# Designing a minibinder for a YCII-related domain from Smittium culicis

A methionine on a helix, one turn from an isoleucine and flanked by charged residues, marks this site on the YCII-related domain-containing protein from Smittium culicis. Nearby strand and loop residues complete the surface.

Target sequence: MENSSQSVLANDKFYHVTIKDYTDSECIDRRMKVREPHLKELNMLIEKKTIVFAGALIGKSSSSNTNIMVGSAIVVRADNEANARKILENDQFAKNDVWDMSTFEISEIKPVLN

The starting binder, a helical design of 83 residues: SLEESNDEIRKQIADIFYKAMNEFDEDASEDEFYQFHMDMSDAKAAMRKAGASEEEILAEIDKKRDAFVAKMEARKREREARN

Modelled complex:
Amino acid sequence: MENSSQSVLANDKFYHVTIKDYTDSECIDRRMKVREPHLKELNMLIEKKTIVFAGALIGKSSSSNTNIMVGSAIVVRADNEANARKILENDQFAKNDVWDMSTFEISEIKPVLN
Amino acid sequence: SLEESNDEIRKQIADIFYKAMNEFDEDASEDEFYQFHMDMSDAKAAMRKAGASEEEILAEIDKKRDAFVAKMEARKREREARN
């Protein structure tokens, strides 16, 4: 069904965003406390095609060789960078000091479609 | 100040959680890891409110870790027996 592949909204662009979590020992508790509303809102945005995917960034603990969650990577569909940022500023992780928004990085991307 | 983030039991819960995630990522779901973390955090909070000592709280956290690990080790043995 080639028509369904052509229903992408005109003028939308794709932005790859990374945001780091705060590094204090209490951050994981804040992250877990708001996990359910965060995932609910995230899934709504995925259903609307505003978010293409999201996932946890994995890094290493400074005191051990253990993988930990250190942030998020998100691909956002928006008409400009300011709107992509605004969408993520409204996220529960931004509102509850899980994401350190001063680490916000954004790049426009062209997806490789297969 | 910054030292208020140095709660020793909080740090141990985080370490236990991440070690379990790393070892048993094929044996538990994200929801099960979430509940494991919350079970430990909720027990710490409830026991502190009830006046339990830090030693008593750590013993309870270790008990919860051991129960979760035992459950995941059983699943891991079953998965490895299929391979």

Every structure here was predicted, and every statement about binding rests on a computed assessment of the interface, with nothing measured. The starting design, which had no reliable docking position in the model, was the current lead when the trials began.

## Trial 1: E4N

E4N made no appreciable difference to predicted affinity and was not kept. It removed a negative charge near the start of the binder's first helix, but the placement on the target was as uncertain with asparagine as with glutamate.

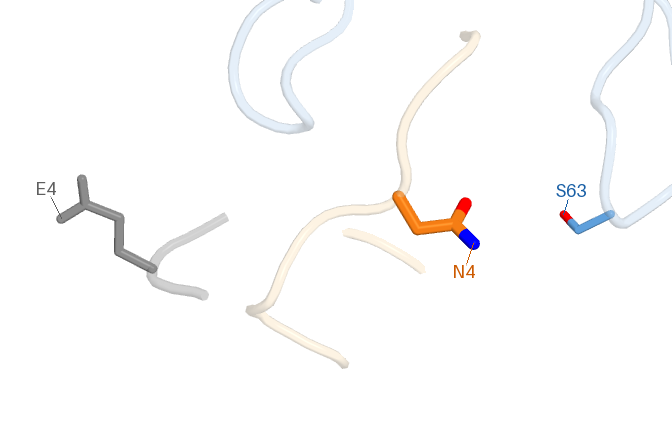
E4N near target S63, with the old binder laid onto the new pose; in the close-ups the old side chain is gray, the new one orange and target residues blue. In every panel, a dashed line is a polar contact in that particular model; a bond that most other predictions lack is treated as absent in the text.

## Trial 2: Y34F

With Y34F, in the binder's second helix, the design scored below the current lead and was dropped. The mutation kept the aromatic ring and removed its hydroxyl. Neither version docked convincingly, so no particular contact could account for the decline.

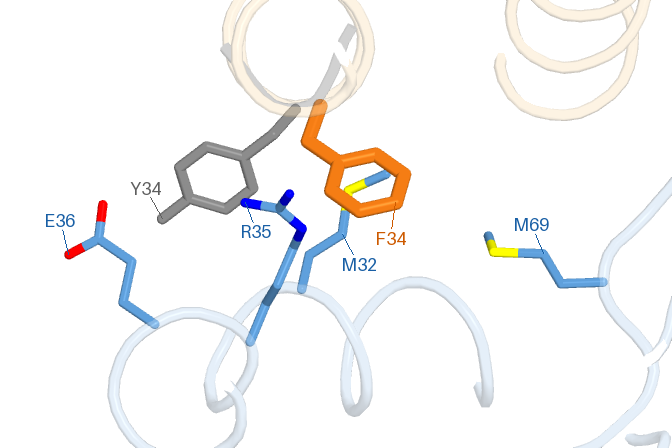
Y34F with target M32, R35, E36 and M69.

## Trial 3: F17Y

F17Y improved the modelled interface and became the current lead. Where the phenylalanine version had no dependable pose, the tyrosine in the first helix packed against target I28, M32 and M69. An aromatic ring suits these greasy side chains, though phenylalanine has one too. The hydroxyl had no identified hydrogen-bond partner, so the contacts left its advantage unexplained.

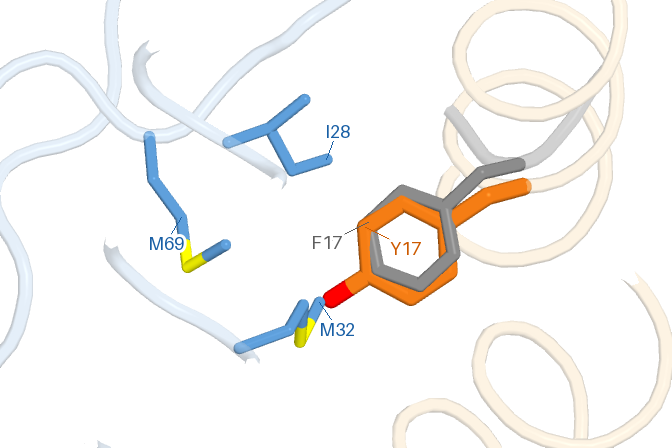
F17Y with target I28, M32 and M69.

## Trial 4: K11S

K11S scored about level with the current lead, which stayed in place. The lysine, in the first helix, had only grazed target loop residue S25, and the shorter serine made no consistent contact. Losing so marginal an interaction apparently cost little.

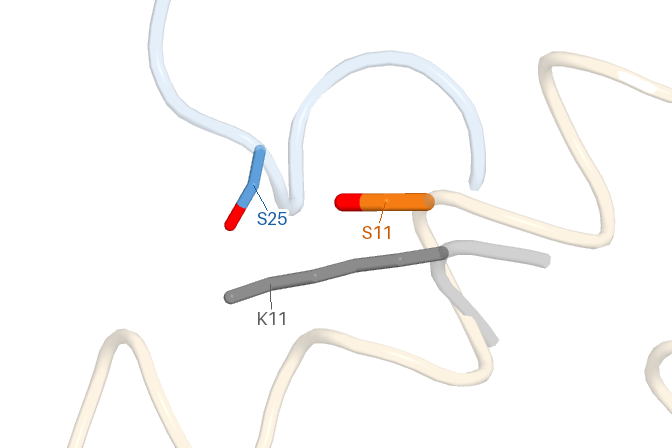
K11S with target S25.

## Trial 5: E30D

Predicted affinity increased with E30D, and the mutation was carried forward. Both glutamate and aspartate, in the binder's second helix, formed a salt bridge with target R35. The shorter, less flexible aspartate may have held that pair at a lower cost, but the contacts alone did not explain the gain, which came even as binder N22 lost a hydrogen bond to target N67.

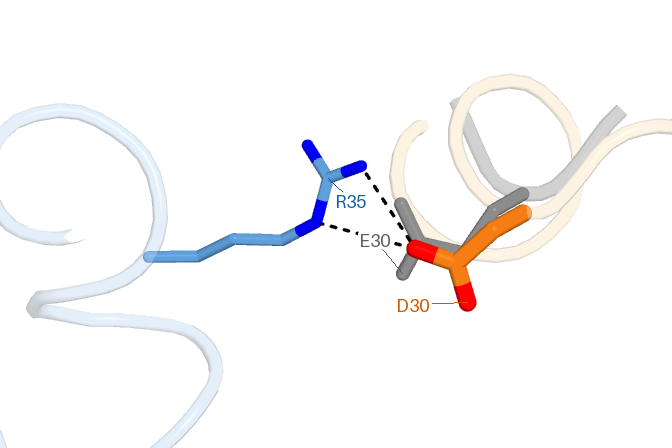
E30D with target R35.

## Trial 6: S41R

S41R was expected to give a weaker binder and was set aside. The serine, further along the second helix, had no lasting contact with the target, and the arginine only brushed target D29. Their charges were complementary, yet no salt bridge formed, so the long side chain may have added bulk with little in return.

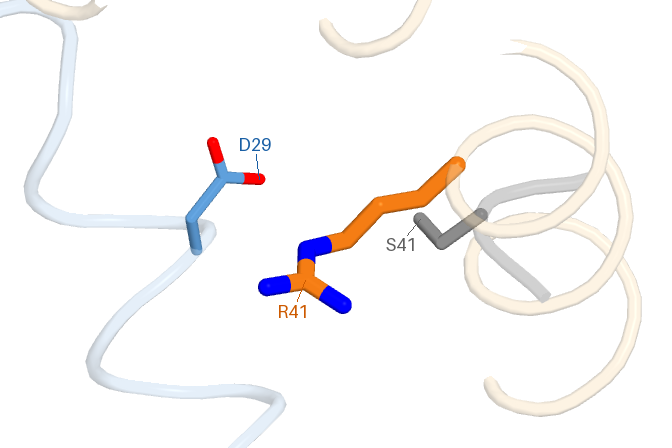
S41R with target D29.

## Trial 7: Y34R

The modelled interface deteriorated sharply with Y34R, and the current lead stood. The tyrosine had rested against target M32, R35 and E36 and hydrogen-bonded to E36. With arginine, the binder could no longer be placed reliably. The likely costs were a lost ring and a positive charge next to R35. The earlier decline with phenylalanine, though from an uncertain pose, hinted that the hydroxyl mattered too.

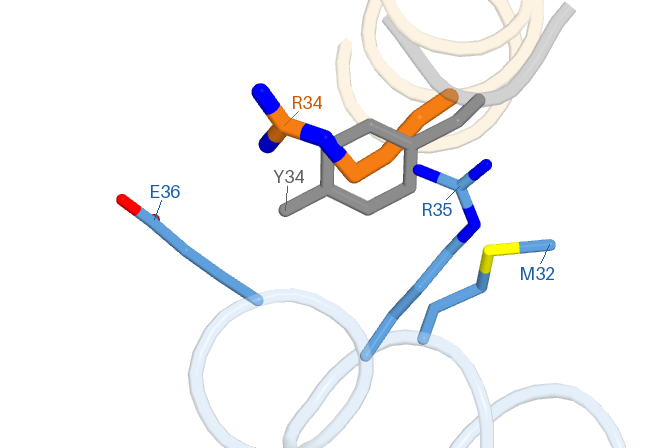
Y34R with target M32, R35 and E36.

## Trial 8: A14L+Y18M+D31W

A14L+Y18M+D31W scored far below the current lead and was discarded. In the first helix, A14 had lightly touched target I28, and Y18 had packed against I28, I68 and M69. In the second, D31 had formed a salt bridge with target R35. The variant had no trustworthy pose. Crowding by leucine, loss of the tyrosine ring and loss of the charge pair were all plausible causes, and this trial could not separate them.

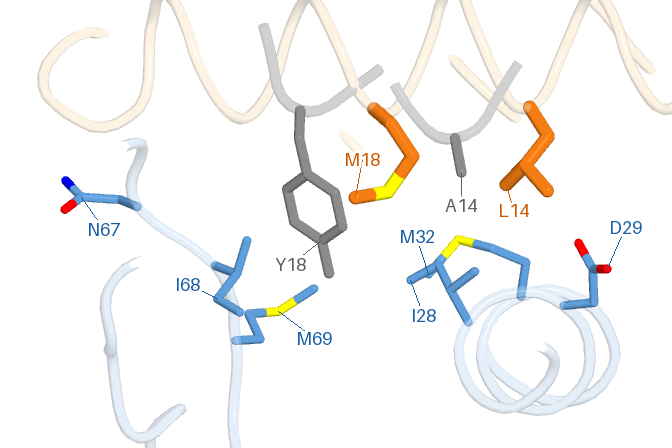
Y18M and A14L with target I28, D29, M32, N67, I68 and M69.

## Trial 9: M38E

M38E was predicted to destabilize the complex severely and was not adopted. The methionine in the second helix had made only glancing contact with target M32, yet with glutamate the docking became uncertain. So light a contact hardly explained the loss. A charge beside the hydrophobic patch may have been costly, or the methionine may have supported the binder's own packing.

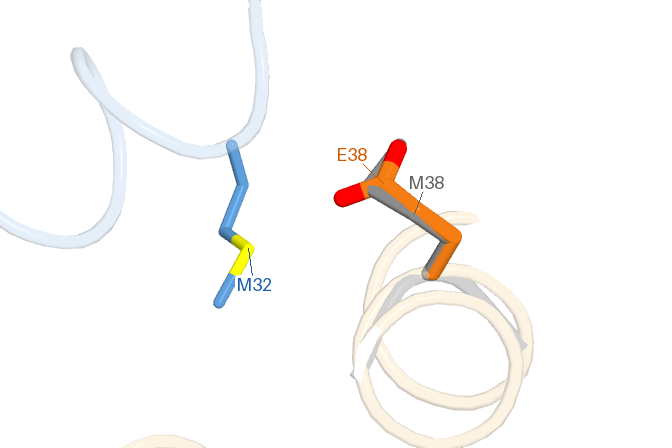
M38E with target M32, the variant laid onto the earlier design's pose.

## Trial 10: M21E

Predicted affinity fell steeply with M21E, leaving the current lead unchanged. Binder M21, in the first helix, had just reached target N67, and the glutamate variant found no settled position. Again the original contact was too small to explain the result. A carboxylate facing the strand that carries I68 and M69 may have been partly shielded from water without a compensating partner.

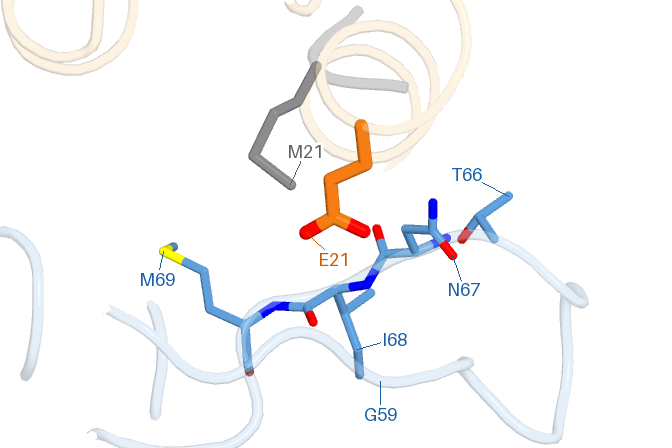
M21E with target G59, T66, N67, I68 and M69, the variant laid onto the earlier design's pose.

## Trial 11: Y18R

Y18R was expected to be a much weaker binder and was rejected. The tyrosine had spanned I28 on the target's helix and I68 and M69 on its strand, and with arginine the model lost its defined binding mode. A flexible, charged side chain was probably a poor substitute for a broad ring among those nonpolar residues.

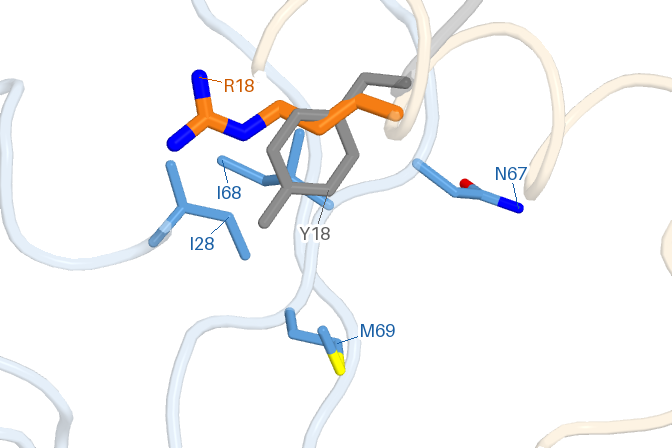
Y18R with target I28, N67, I68 and M69.

## Trial 12: A14L+N22I+Y34H

With A14L+N22I+Y34H, the modelled interface deteriorated badly, and none of the mutations was kept. No credible pose remained. Leucine enlarged a residue that had skimmed target I28. Isoleucine could not reproduce the side-chain hydrogen bonding of N22, which had lain against target T66 and N67 and bonded to the N67 backbone. Histidine offered a smaller ring where Y34 had met target M32, R35 and E36. A14L had now appeared in two poorly scoring combinations, but never alone, so its share was unknown.

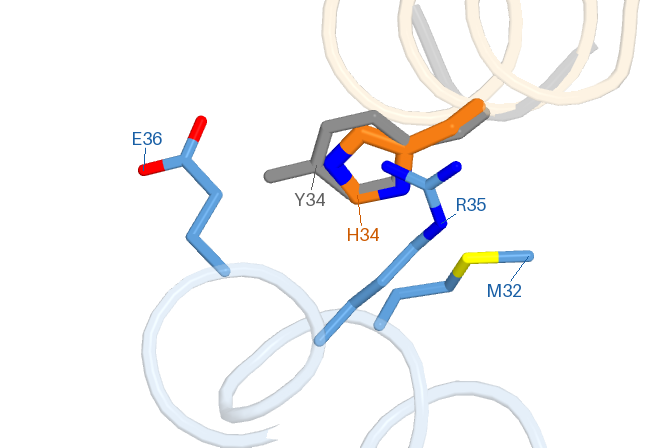
Y34H with target M32, R35 and E36, the variant laid onto the earlier design's pose.

## Trial 13: Y17I

Y17I scored well below the current lead, and the tyrosine stayed. Its ring had covered target I28, M32 and M69, whereas the isoleucine variant could not be docked with confidence. Hydrophobicity alone therefore seemed insufficient. The shorter, branched isoleucine probably lacked the reach and flat face to cover this patch.

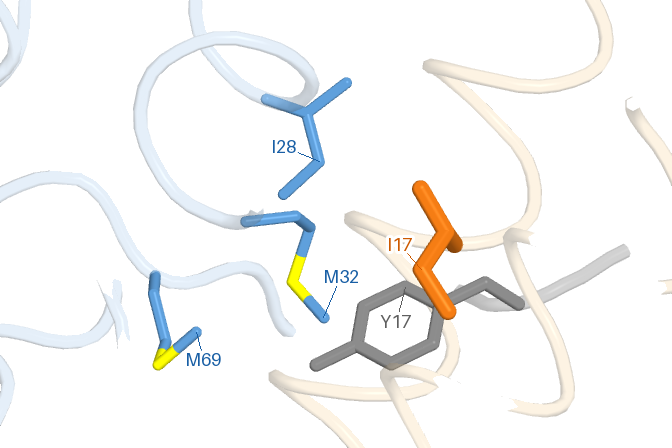
Y17I with target I28, M32 and M69.

## Trial 14: H37N

H37N brought a large decrease in predicted affinity and went no further. The histidine in the second helix had packed against target M32, and with asparagine the binder's position became unreliable. Methionine packs well on aromatic rings, and a small polar amide probably offered it too little surface.

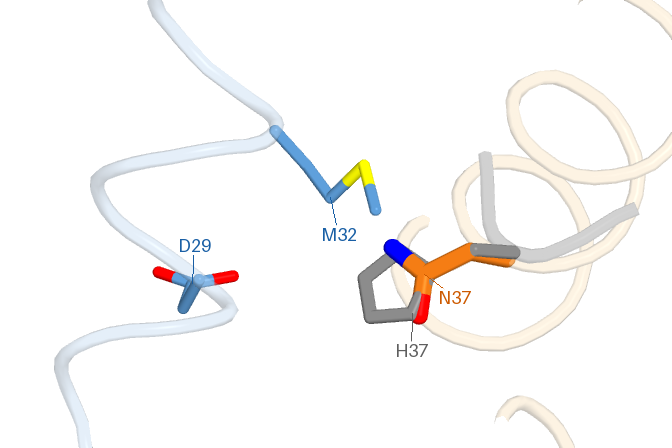
H37N with target D29 and M32.

## Trial 15: D7E+H37Y+S41R

D7E+H37Y+S41R was predicted to stabilize the complex substantially, and all three mutations entered the current lead. Y37 kept the histidine's contact with target M32, extended to I28 and hydrogen-bonded to D29. R41, replacing a serine with no steady partner, lay against D29 and formed a salt bridge with it. E7 just reached target S25, where the aspartate had made no regular contact.

Elsewhere, binder K11 and A14 settled against target S25 and I28, respectively. Binder R10 lost its packing with D29, Y17 with M69, and Y34 with E36.

S41R alone had lowered predicted affinity, so its effect seemed to depend on its neighbours. Y37, one helical turn away, may have helped align it with D29, although no variant isolated the contribution of H37Y or D7E.

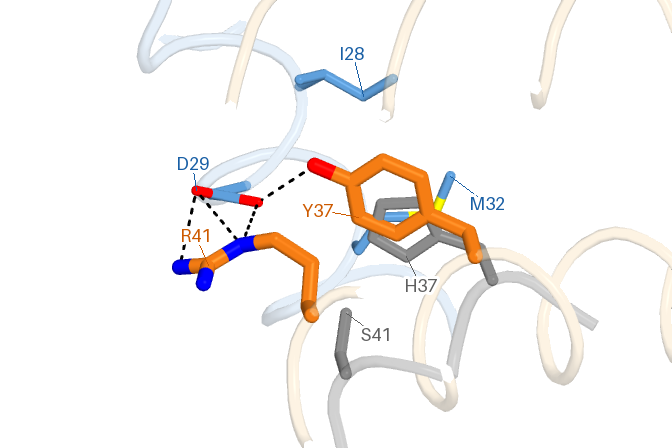
H37Y and S41R with target I28, D29 and M32.

## Trial 16: Y17F+M21A+R41L

Y17F+M21A+R41L scored below the current lead and was not retained. F17 packed against target I28 and M32 just as the tyrosine had. A21 lost the contact with target M69 that M21 made in the current lead, and L41 still touched target D29 but could not form a salt bridge.

Binder D30 also lost its salt bridge to target R35, and R10 its hydrogen bond to S25. New contacts from binder R10 to D29, Y34 to E36, and Y18 to the M69 backbone evidently did not compensate. The lost charge pairs offered a plausible explanation, but no single mutation could be blamed.

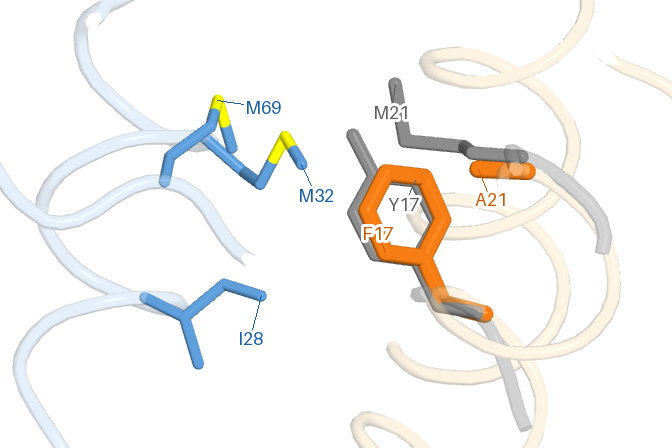
Y17F and M21A with target I28, M32 and M69.

## The resulting design

The best design came from trial 15 and carried D7E+F17Y+E30D+H37Y+S41R. It scored far above the starting design and had a confidently predicted interface.

Its sequence: SLEESNEEIRKQIADIYYKAMNEFDEDASDDEFYQFYMDMRDAKAAMRKAGASEEEILAEIDKKRDAFVAKMEARKREREARN

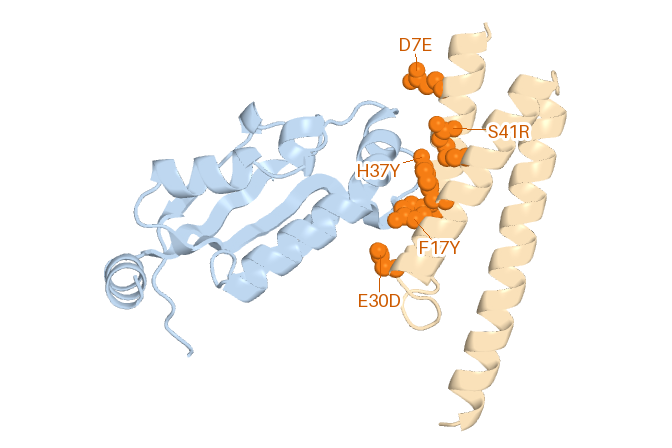
The whole final complex, with the target pale blue, the binder pale orange and side chains that differ from the start as orange spheres.

## What this target wants from a binder

The predictions favored aromatic cover over target I28, M32, I68 and M69, supplied by tyrosines at binder positions 17, 18, 34 and 37. Tyrosine scored above phenylalanine in single mutations at 17 and 34, for reasons that remained uncertain. At 37, it combined packing with a hydrogen bond to target D29. Binder A14 and M21 added nonpolar contacts to I28 and M69.

Around that core, the models favored complementary charges: binder D30 and D31 against target R35, binder R10 against E26, and binder R41 against D29. Aspartate was preferred to glutamate at 30, and arginine at 41 was favored only alongside Y37 and E7. At the target's strand, binder N22 hydrogen-bonded to the N67 backbone and K19 packed against T66, though neither was tested alone.

The predictions argued against arginine at binder positions 18 or 34, isoleucine at 17, asparagine at 37, and glutamate at 21 or 38, even where the original residue made little contact. Leucine at 14 remained suspect but unproven, while E4N and K11S were about neutral in the designs where they were tried.